# A nanobody against ribonuclease VapC

The starting design is a nanobody (VHH) modelled against a largely helical surface of ribonuclease VapC from Cyanobacteriota. All structures and binding effects here are computed, and none was measured experimentally.

Target sequence: MVVDSSGWIEVFTNGVQAERFLALMADESSLVVPAISIFEVFKWVLREHGEAQAIQAAAVMQRGQVVDLDSRLALAAAQLSHALQLPMADSIILATARDRQARLHTMDSDFRGIADVEWIDLIT

Starting nanobody: QVQLQESGGGLVQPGGSLRLSCAASGRISRRSTMGWFRQAPGKGREFVASINVAFGITDYTDSVKGRFTISRDNAKNTMYLQMNNLKPEDTATYYCARSEKPPLSLGLGDVDHWGQGTQVTVSS

Predicted complex (target, then binder):
Amino acid sequence: MVVDSSGWIEVFTNGVQAERFLALMADESSLVVPAISIFEVFKWVLREHGEAQAIQAAAVMQRGQVVDLDSRLALAAAQLSHALQLPMADSIILATARDRQARLHTMDSDFRGIADVEWIDLIT
Amino acid sequence: QVQLQESGGGLVQPGGSLRLSCAASGRISRRSTMGWFRQAPGKGREFVASINVAFGITDYTDSVKGRFTISRDNAKNTMYLQMNNLKPEDTATYYCARSEKPPLSLGLGDVDHWGQGTQVTVSS
């Protein structure tokens, strides 16, 4: 499974859906982590809490199966971005999830209605 | 219901070390952040260190960075504060604390359970 940066930030802010994402993250060996999500989460934690916490958050994410963006995934992501009108980061995350035959779990409404994505509404 | 019991305080010379323990009775949720506060005579209670239960992400006040280390043993439901290179200004009553609100940081107003306190005295 893949959890995007919105899910990680939800856990780190103890948001309404934090327990749902914590349950998904309980099996670290099944967690696929796109490298771009590490960038996004590190940047957010660095701004909100500082470098020491950001380094630790990145280390936690790296307990999963980290997937780097190579040229093959970049091309697949570009095709998804064009076809689905997704921003670059979202298309890379989706391409990574599909490459690993994993379901994407997210609170980002850009993914609403996309196949292989579990979109988690803030309210429900 | 959670109850917190500190131990390990005492009298020590400057440069010395102590290890504080906080045993928790009852369930500590993975959403929780646990930590230590201290209160010197005539002063308010101040943050010392915190640890996120789910991931082990830590935070420290500037004056203790590099000298104090917070850790947690999940199996024993016990949190520790290793205090090295102690200074007279570290003299205070140290309180164990828990919050289910902010998982990466611990504010005084976020604490929902306190221990009874343990005295640490650093005298030359």

Residues are numbered sequentially along each chain, without an antibody numbering scheme. In CDR1, Arg30 rests on target Leu22, while Arg31 meets target Asn14 and Glu19. In CDR2, Phe55 and Ile57 cover a hydrophobic patch around target Phe12 and Val60, and Thr58 and Asp59 hydrogen-bond to target Gln53. CDR3 runs past target Phe12, Thr13, Asn14 and His49. Each round mutates the current lead, initially this design, and is compared with it.

1. What does I57V do in CDR2? It is predicted to impair binding severely. Ile57 lies against target Phe12, Gln56, Ala57 and Val60, whereas the valine variant cannot be placed reliably on the target. Valine is one carbon shorter, so it may leave this mostly nonpolar patch underfilled. The lead stays the same.

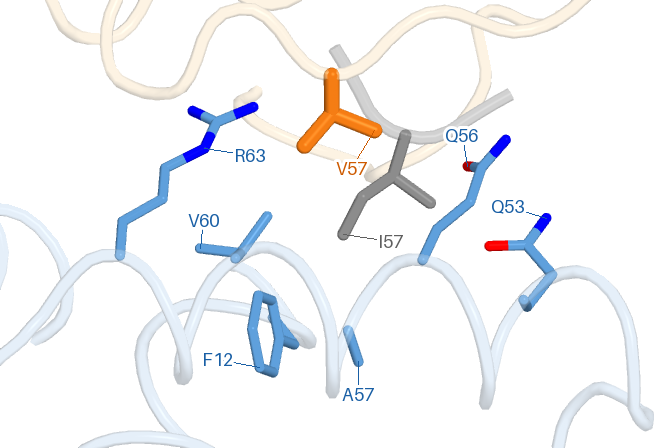
I57V beside target Phe12, Gln56, Ala57 and Val60, with the old side chain gray, the new one orange and target residues blue. Throughout, dashed lines are the polar contacts of just the one model drawn; the description keeps to bonds found in a majority of the models.

2. How does P103A in CDR3 fare? The variant is predicted to bind far more tightly and becomes the current lead. Alanine keeps proline's contacts with target Phe12 and Asn14 but leaves Thr13. Binder Arg31 gains a backbone hydrogen bond to Asn14, losing its packing there and its salt bridge to target Glu19. These exchanges hardly explain the gain; perhaps the loop settles better without the rigid ring.

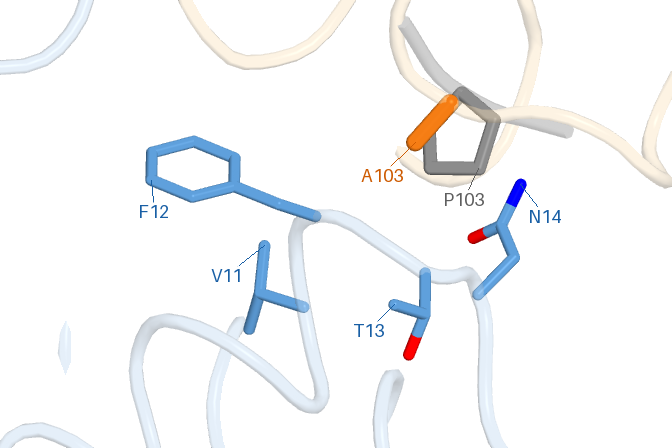
P103A with target Val11, Phe12, Thr13 and Asn14.

3. What follows from L104N, the next position along? The predicted effect is strongly negative, and the mutation is dropped. Leu104 packs against target Phe12 and His49, but with asparagine the binding arrangement becomes uncertain. A short polar amide is probably a poor partner for these rings.

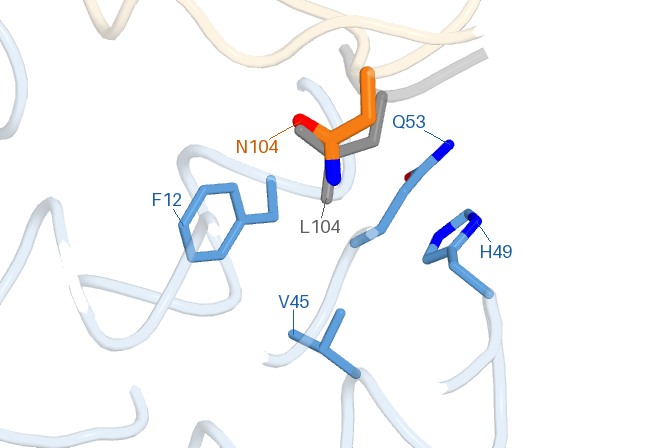
L104N near target Phe12, Val45, His49 and Gln53.

4. What happens with S29D + A54V, in CDR1 and CDR2? Predicted binding is greatly reduced, so neither is kept. Ser29 only grazes target Glu19, and aspartate makes no lasting contact; position 54 just brushes target Leu22 before and after. Binder Leu104 gains target Val45, but binder Arg31 and Lys101 lose backbone hydrogen bonds to Asn14. Repulsion between aspartate and Glu19 is plausible, though the two mutations cannot be separated.

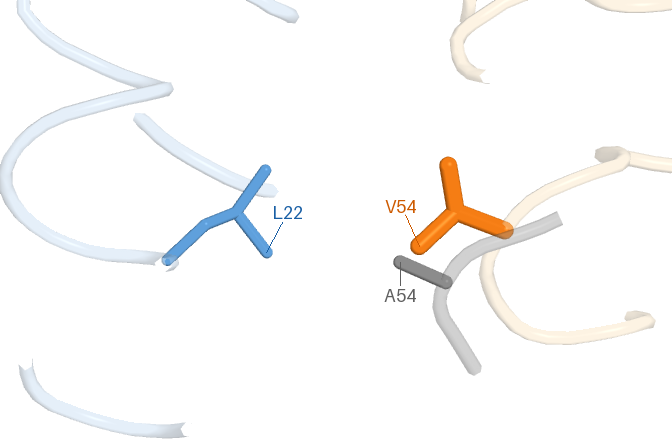
A54V next to target Leu22.

5. How does the complex respond to K101L in CDR3? The mutation is predicted to destabilize it and is set aside. Lys101 hydrogen-bonds through its backbone to target Asn14, which leucine scarcely reaches. The loop may shift because a hydrophobic side chain offers little to this polar neighbor.

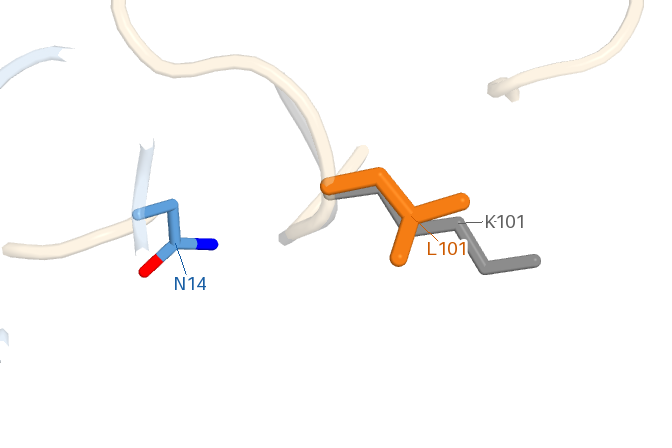
K101L beside target Asn14.

6. What is the effect of R30V + D59Y? The pair is predicted to weaken binding sharply, leaving the lead unchanged. Arg30 packs on target Leu22 and hydrogen-bonds to its backbone, while Asp59 packs on and hydrogen-bonds to target Gln53. The variant has no dependable placement. Valine cannot make arginine's side-chain hydrogen bond, and tyrosine is much bulkier than aspartate, so either could be responsible.

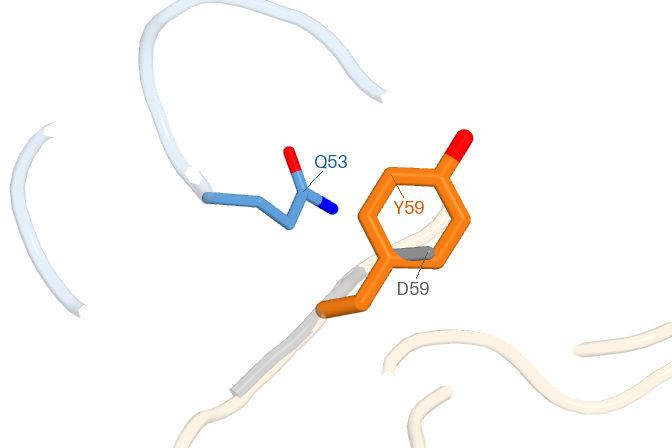
D59Y beside target Gln53.

7. Where does A103S + L104F take the design? It is predicted to bind more weakly and is not retained. Phe104 keeps target Phe12 and His49 and adds Val45, Gln53 and Ala57. However, Ser103 gives up alanine's packing on Phe12 and Asn14, binder Ile57 loses target Ala57, and the backbone bonds from binder Arg31 and Lys101 to Asn14 disappear. The larger ring may displace its neighbors, but the serine could also be the cause.

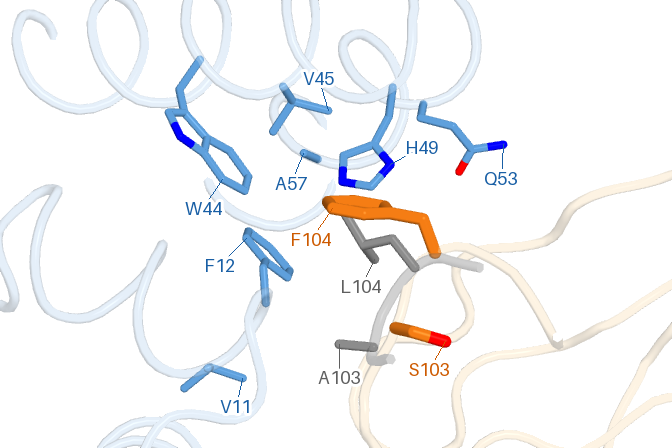
A103S + L104F with target residues including Phe12, Val45, His49, Gln53 and Ala57.

8. What comes of E100P in CDR3? Predicted binding is improved, making this the current lead. Glu100 has a backbone hydrogen bond to target Asn14, whereas proline is almost out of contact, and binder Lys101 loses its backbone bond too. Binder Arg31 trades its own backbone bond for a side-chain bond to Asn14, bonds to the backbone of target Gly15, and shifts its packing from Glu19 to Leu22. The benefit therefore seems indirect, possibly arising from a stiffer loop.

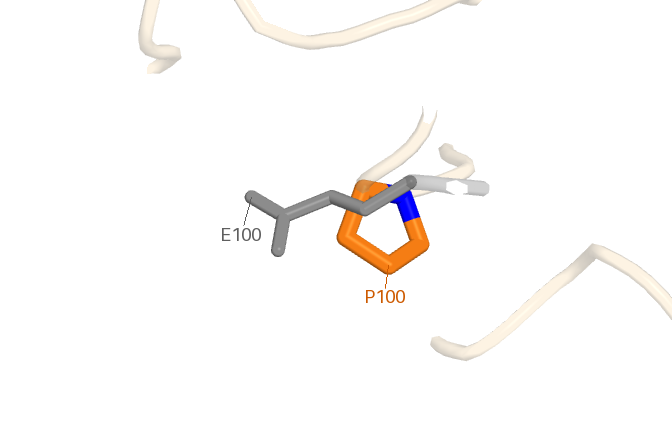
E100P, with no target residue close enough to be drawn.

9. How does I57A compare with this lead? It is predicted to destabilize the complex greatly and is discarded. Isoleucine's fit against target Phe12, Gln56, Ala57 and Val60 gives way to an uncertain arrangement. As with valine, the likely problem is too little side chain to fill the patch.

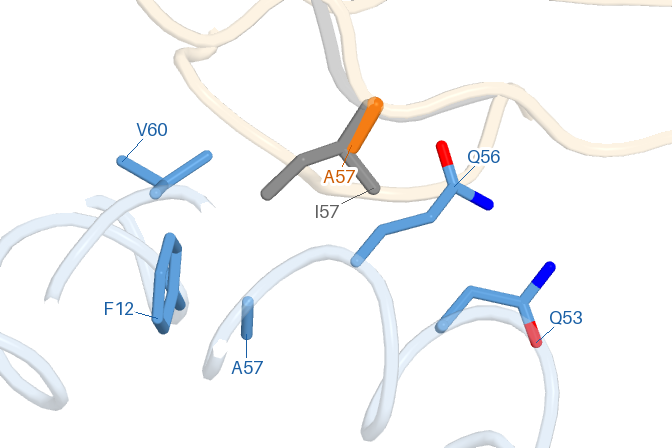
I57A, laid onto the earlier design's pose, with target Phe12, Gln53, Gln56, Ala57 and Val60.

10. What does K101S + P102S do in CDR3? The predicted effect is positive, and both mutations join the lead. Lys101 packs on target Asn14, and Ser101 adds a hydrogen bond to it. Pro102 packs on target Val11 and Asn14; Ser102 stays against Val11, hydrogen-bonds to its backbone, and bonds through its own backbone to Asn14. Elsewhere, binder Arg30 and Ala103 gain target Ala26 and Thr13, respectively, and binder Phe55 makes a backbone bond to target Arg63. Small hydroxyl side chains appear to suit this polar edge, though neither serine can take the credit alone.

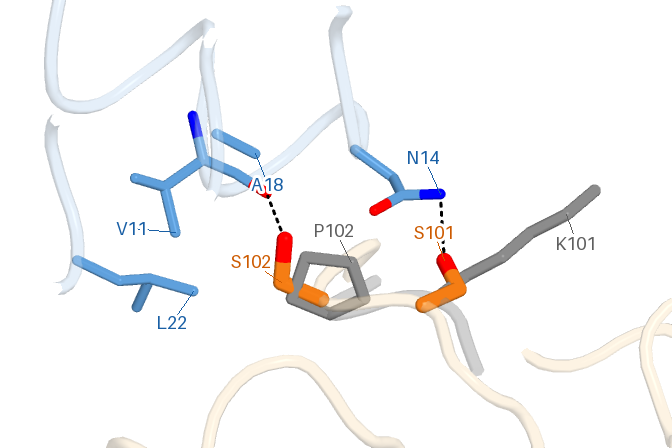
K101S + P102S with target Val11, Asn14, Ala18 and Leu22.

11. What happens with L104E? The variant is predicted to bind much more weakly, so leucine stays. Glutamate preserves the backbone hydrogen bond and packing with target Phe12 but loses Val45 and His49. Binder Arg30, Ile57 and Ala103 also lose contacts. A charged group probably sits poorly in this largely nonpolar spot.

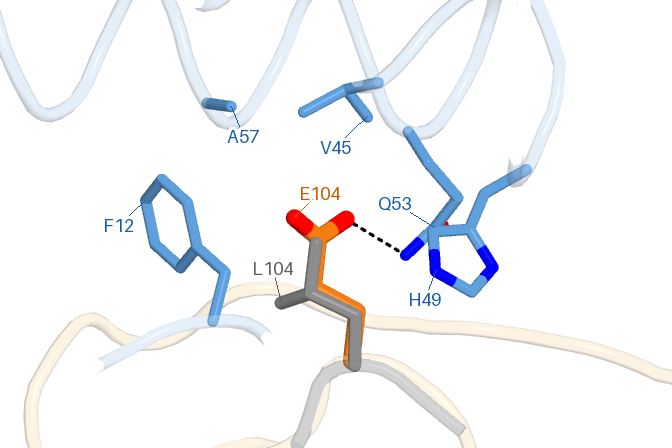
L104E among target Phe12, Val45, His49, Gln53 and Ala57.

12. How does I57L fare? It is predicted to impair binding, although less than the smaller replacements did, and is not kept. Leucine touches the same target residues as isoleucine (Phe12, Gln56, Ala57 and Val60), but binder Phe55 loses target Val11. Since the two side chains are the same size, branching seems to matter too, perhaps by positioning Phe55.

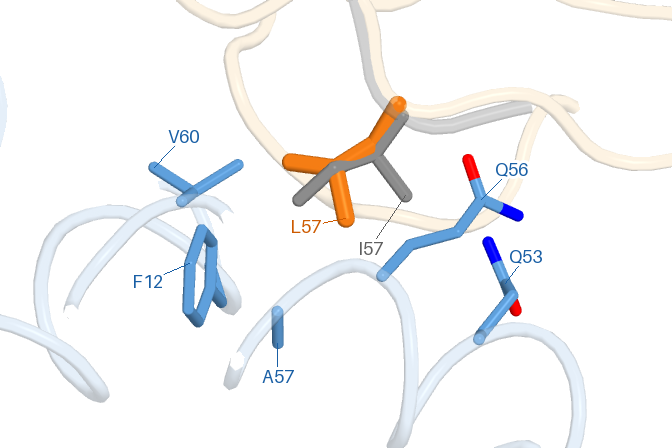
I57L with target Phe12, Gln53, Gln56, Ala57 and Val60.

13. What results from G56I + L104H, in CDR2 and CDR3? Predicted binding is sharply reduced, and the lead stands. Binder Gly56 lightly touches target Gln56, and Leu104 sits against target Phe12, Val45 and His49; the variant finds no reliable position. Isoleucine might strain a turn that needs glycine, or histidine might be too polar, and this round cannot distinguish the two.

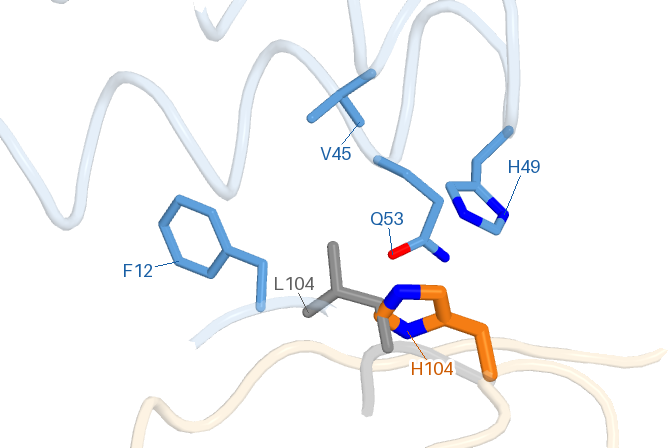
L104H near target Phe12, Val45, His49 and Gln53.

14. What is the effect of A103L? The predicted effect is strongly negative, so alanine remains. Ala103 rests on target Thr13, while leucine moves onto Val11 and Phe12 and forms a backbone hydrogen bond with Phe12. Binder Arg31 and Pro100 gain contacts with target Asn14, but Arg30 loses its hold on target Leu22 and Ala26, and Arg31 leaves Leu22. The extra bulk may tilt the nanobody, pulling CDR1 off that helix.

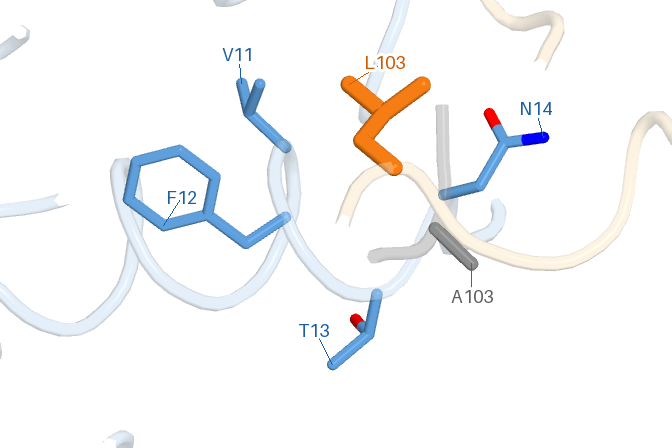
A103L with target Val11, Phe12, Thr13 and Asn14.

15. How does R30G + S101G compare? The pair is predicted to destabilize the complex greatly and is left out. Arg30's hydrogen bond to the backbone of target Leu22 and its packing on Ala26 vanish, as do Ser101's bond and packing with target Asn14. The glycines only skim the surface. Both losses probably contribute, in unknown shares.

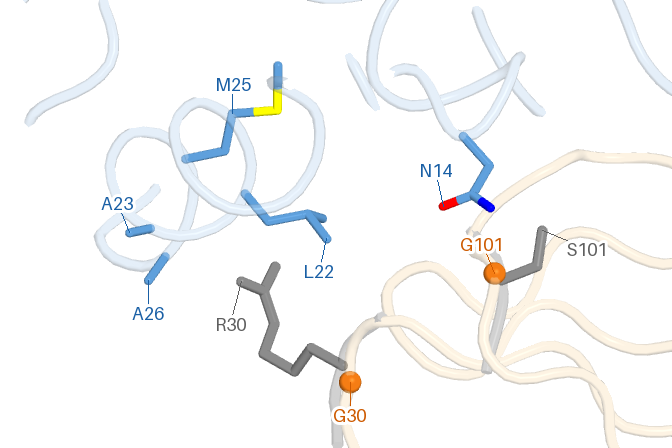
R30G + S101G with target Asn14, Leu22, Ala23, Met25 and Ala26.

The best design overall is the lead from round 10, carrying E100P + K101S + P102S + P103A, all in CDR3. It is predicted to bind far more tightly than the start, with a confidently modelled interface.

Final nanobody: QVQLQESGGGLVQPGGSLRLSCAASGRISRRSTMGWFRQAPGKGREFVASINVAFGITDYTDSVKGRFTISRDNAKNTMYLQMNNLKPEDTATYYCARSPSSALSLGLGDVDHWGQGTQVTVSS

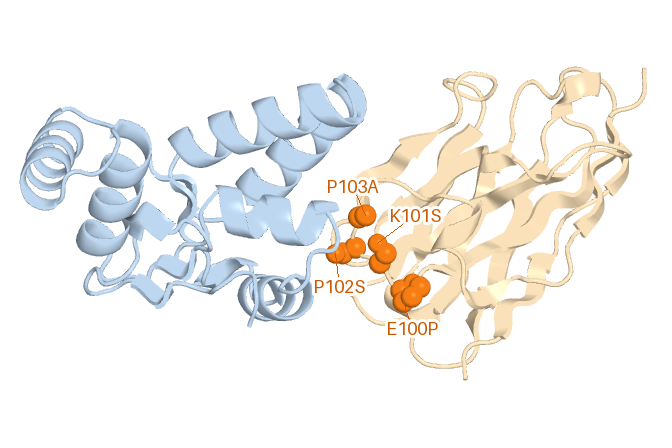
The whole final complex, with the target pale blue, the binder pale orange and side chains that differ from the start as orange spheres.

Against this target, the predictions favor well-fitted hydrophobic side chains around its Phe12. Binder Ile57 outperforms valine, alanine and leucine, and Leu104, which also reaches target Val45 and His49, outperforms asparagine and glutamate. Binder Phe55 spans target Trp8, Val11, Phe12, Leu22, Met25 and Val60, though no round tests it.

Along target Val11 to Asn14, the predictions favor small side chains: serines paired at binder positions 101 and 102 for hydrogen bonding, and alanine at 103, with proline at 100 apparently shaping the loop. At the edges, the best design keeps Arg30 and Arg31 against the target's Asn14 to Ala26 stretch, and Thr58 and Asp59 bonded to target Gln53, though their individual contributions are not isolated. The predictions argue against shrinking or reshaping position 57, placing polar or charged groups at 104, and putting leucine at 101 or 103, even when a bulkier residue makes new contacts.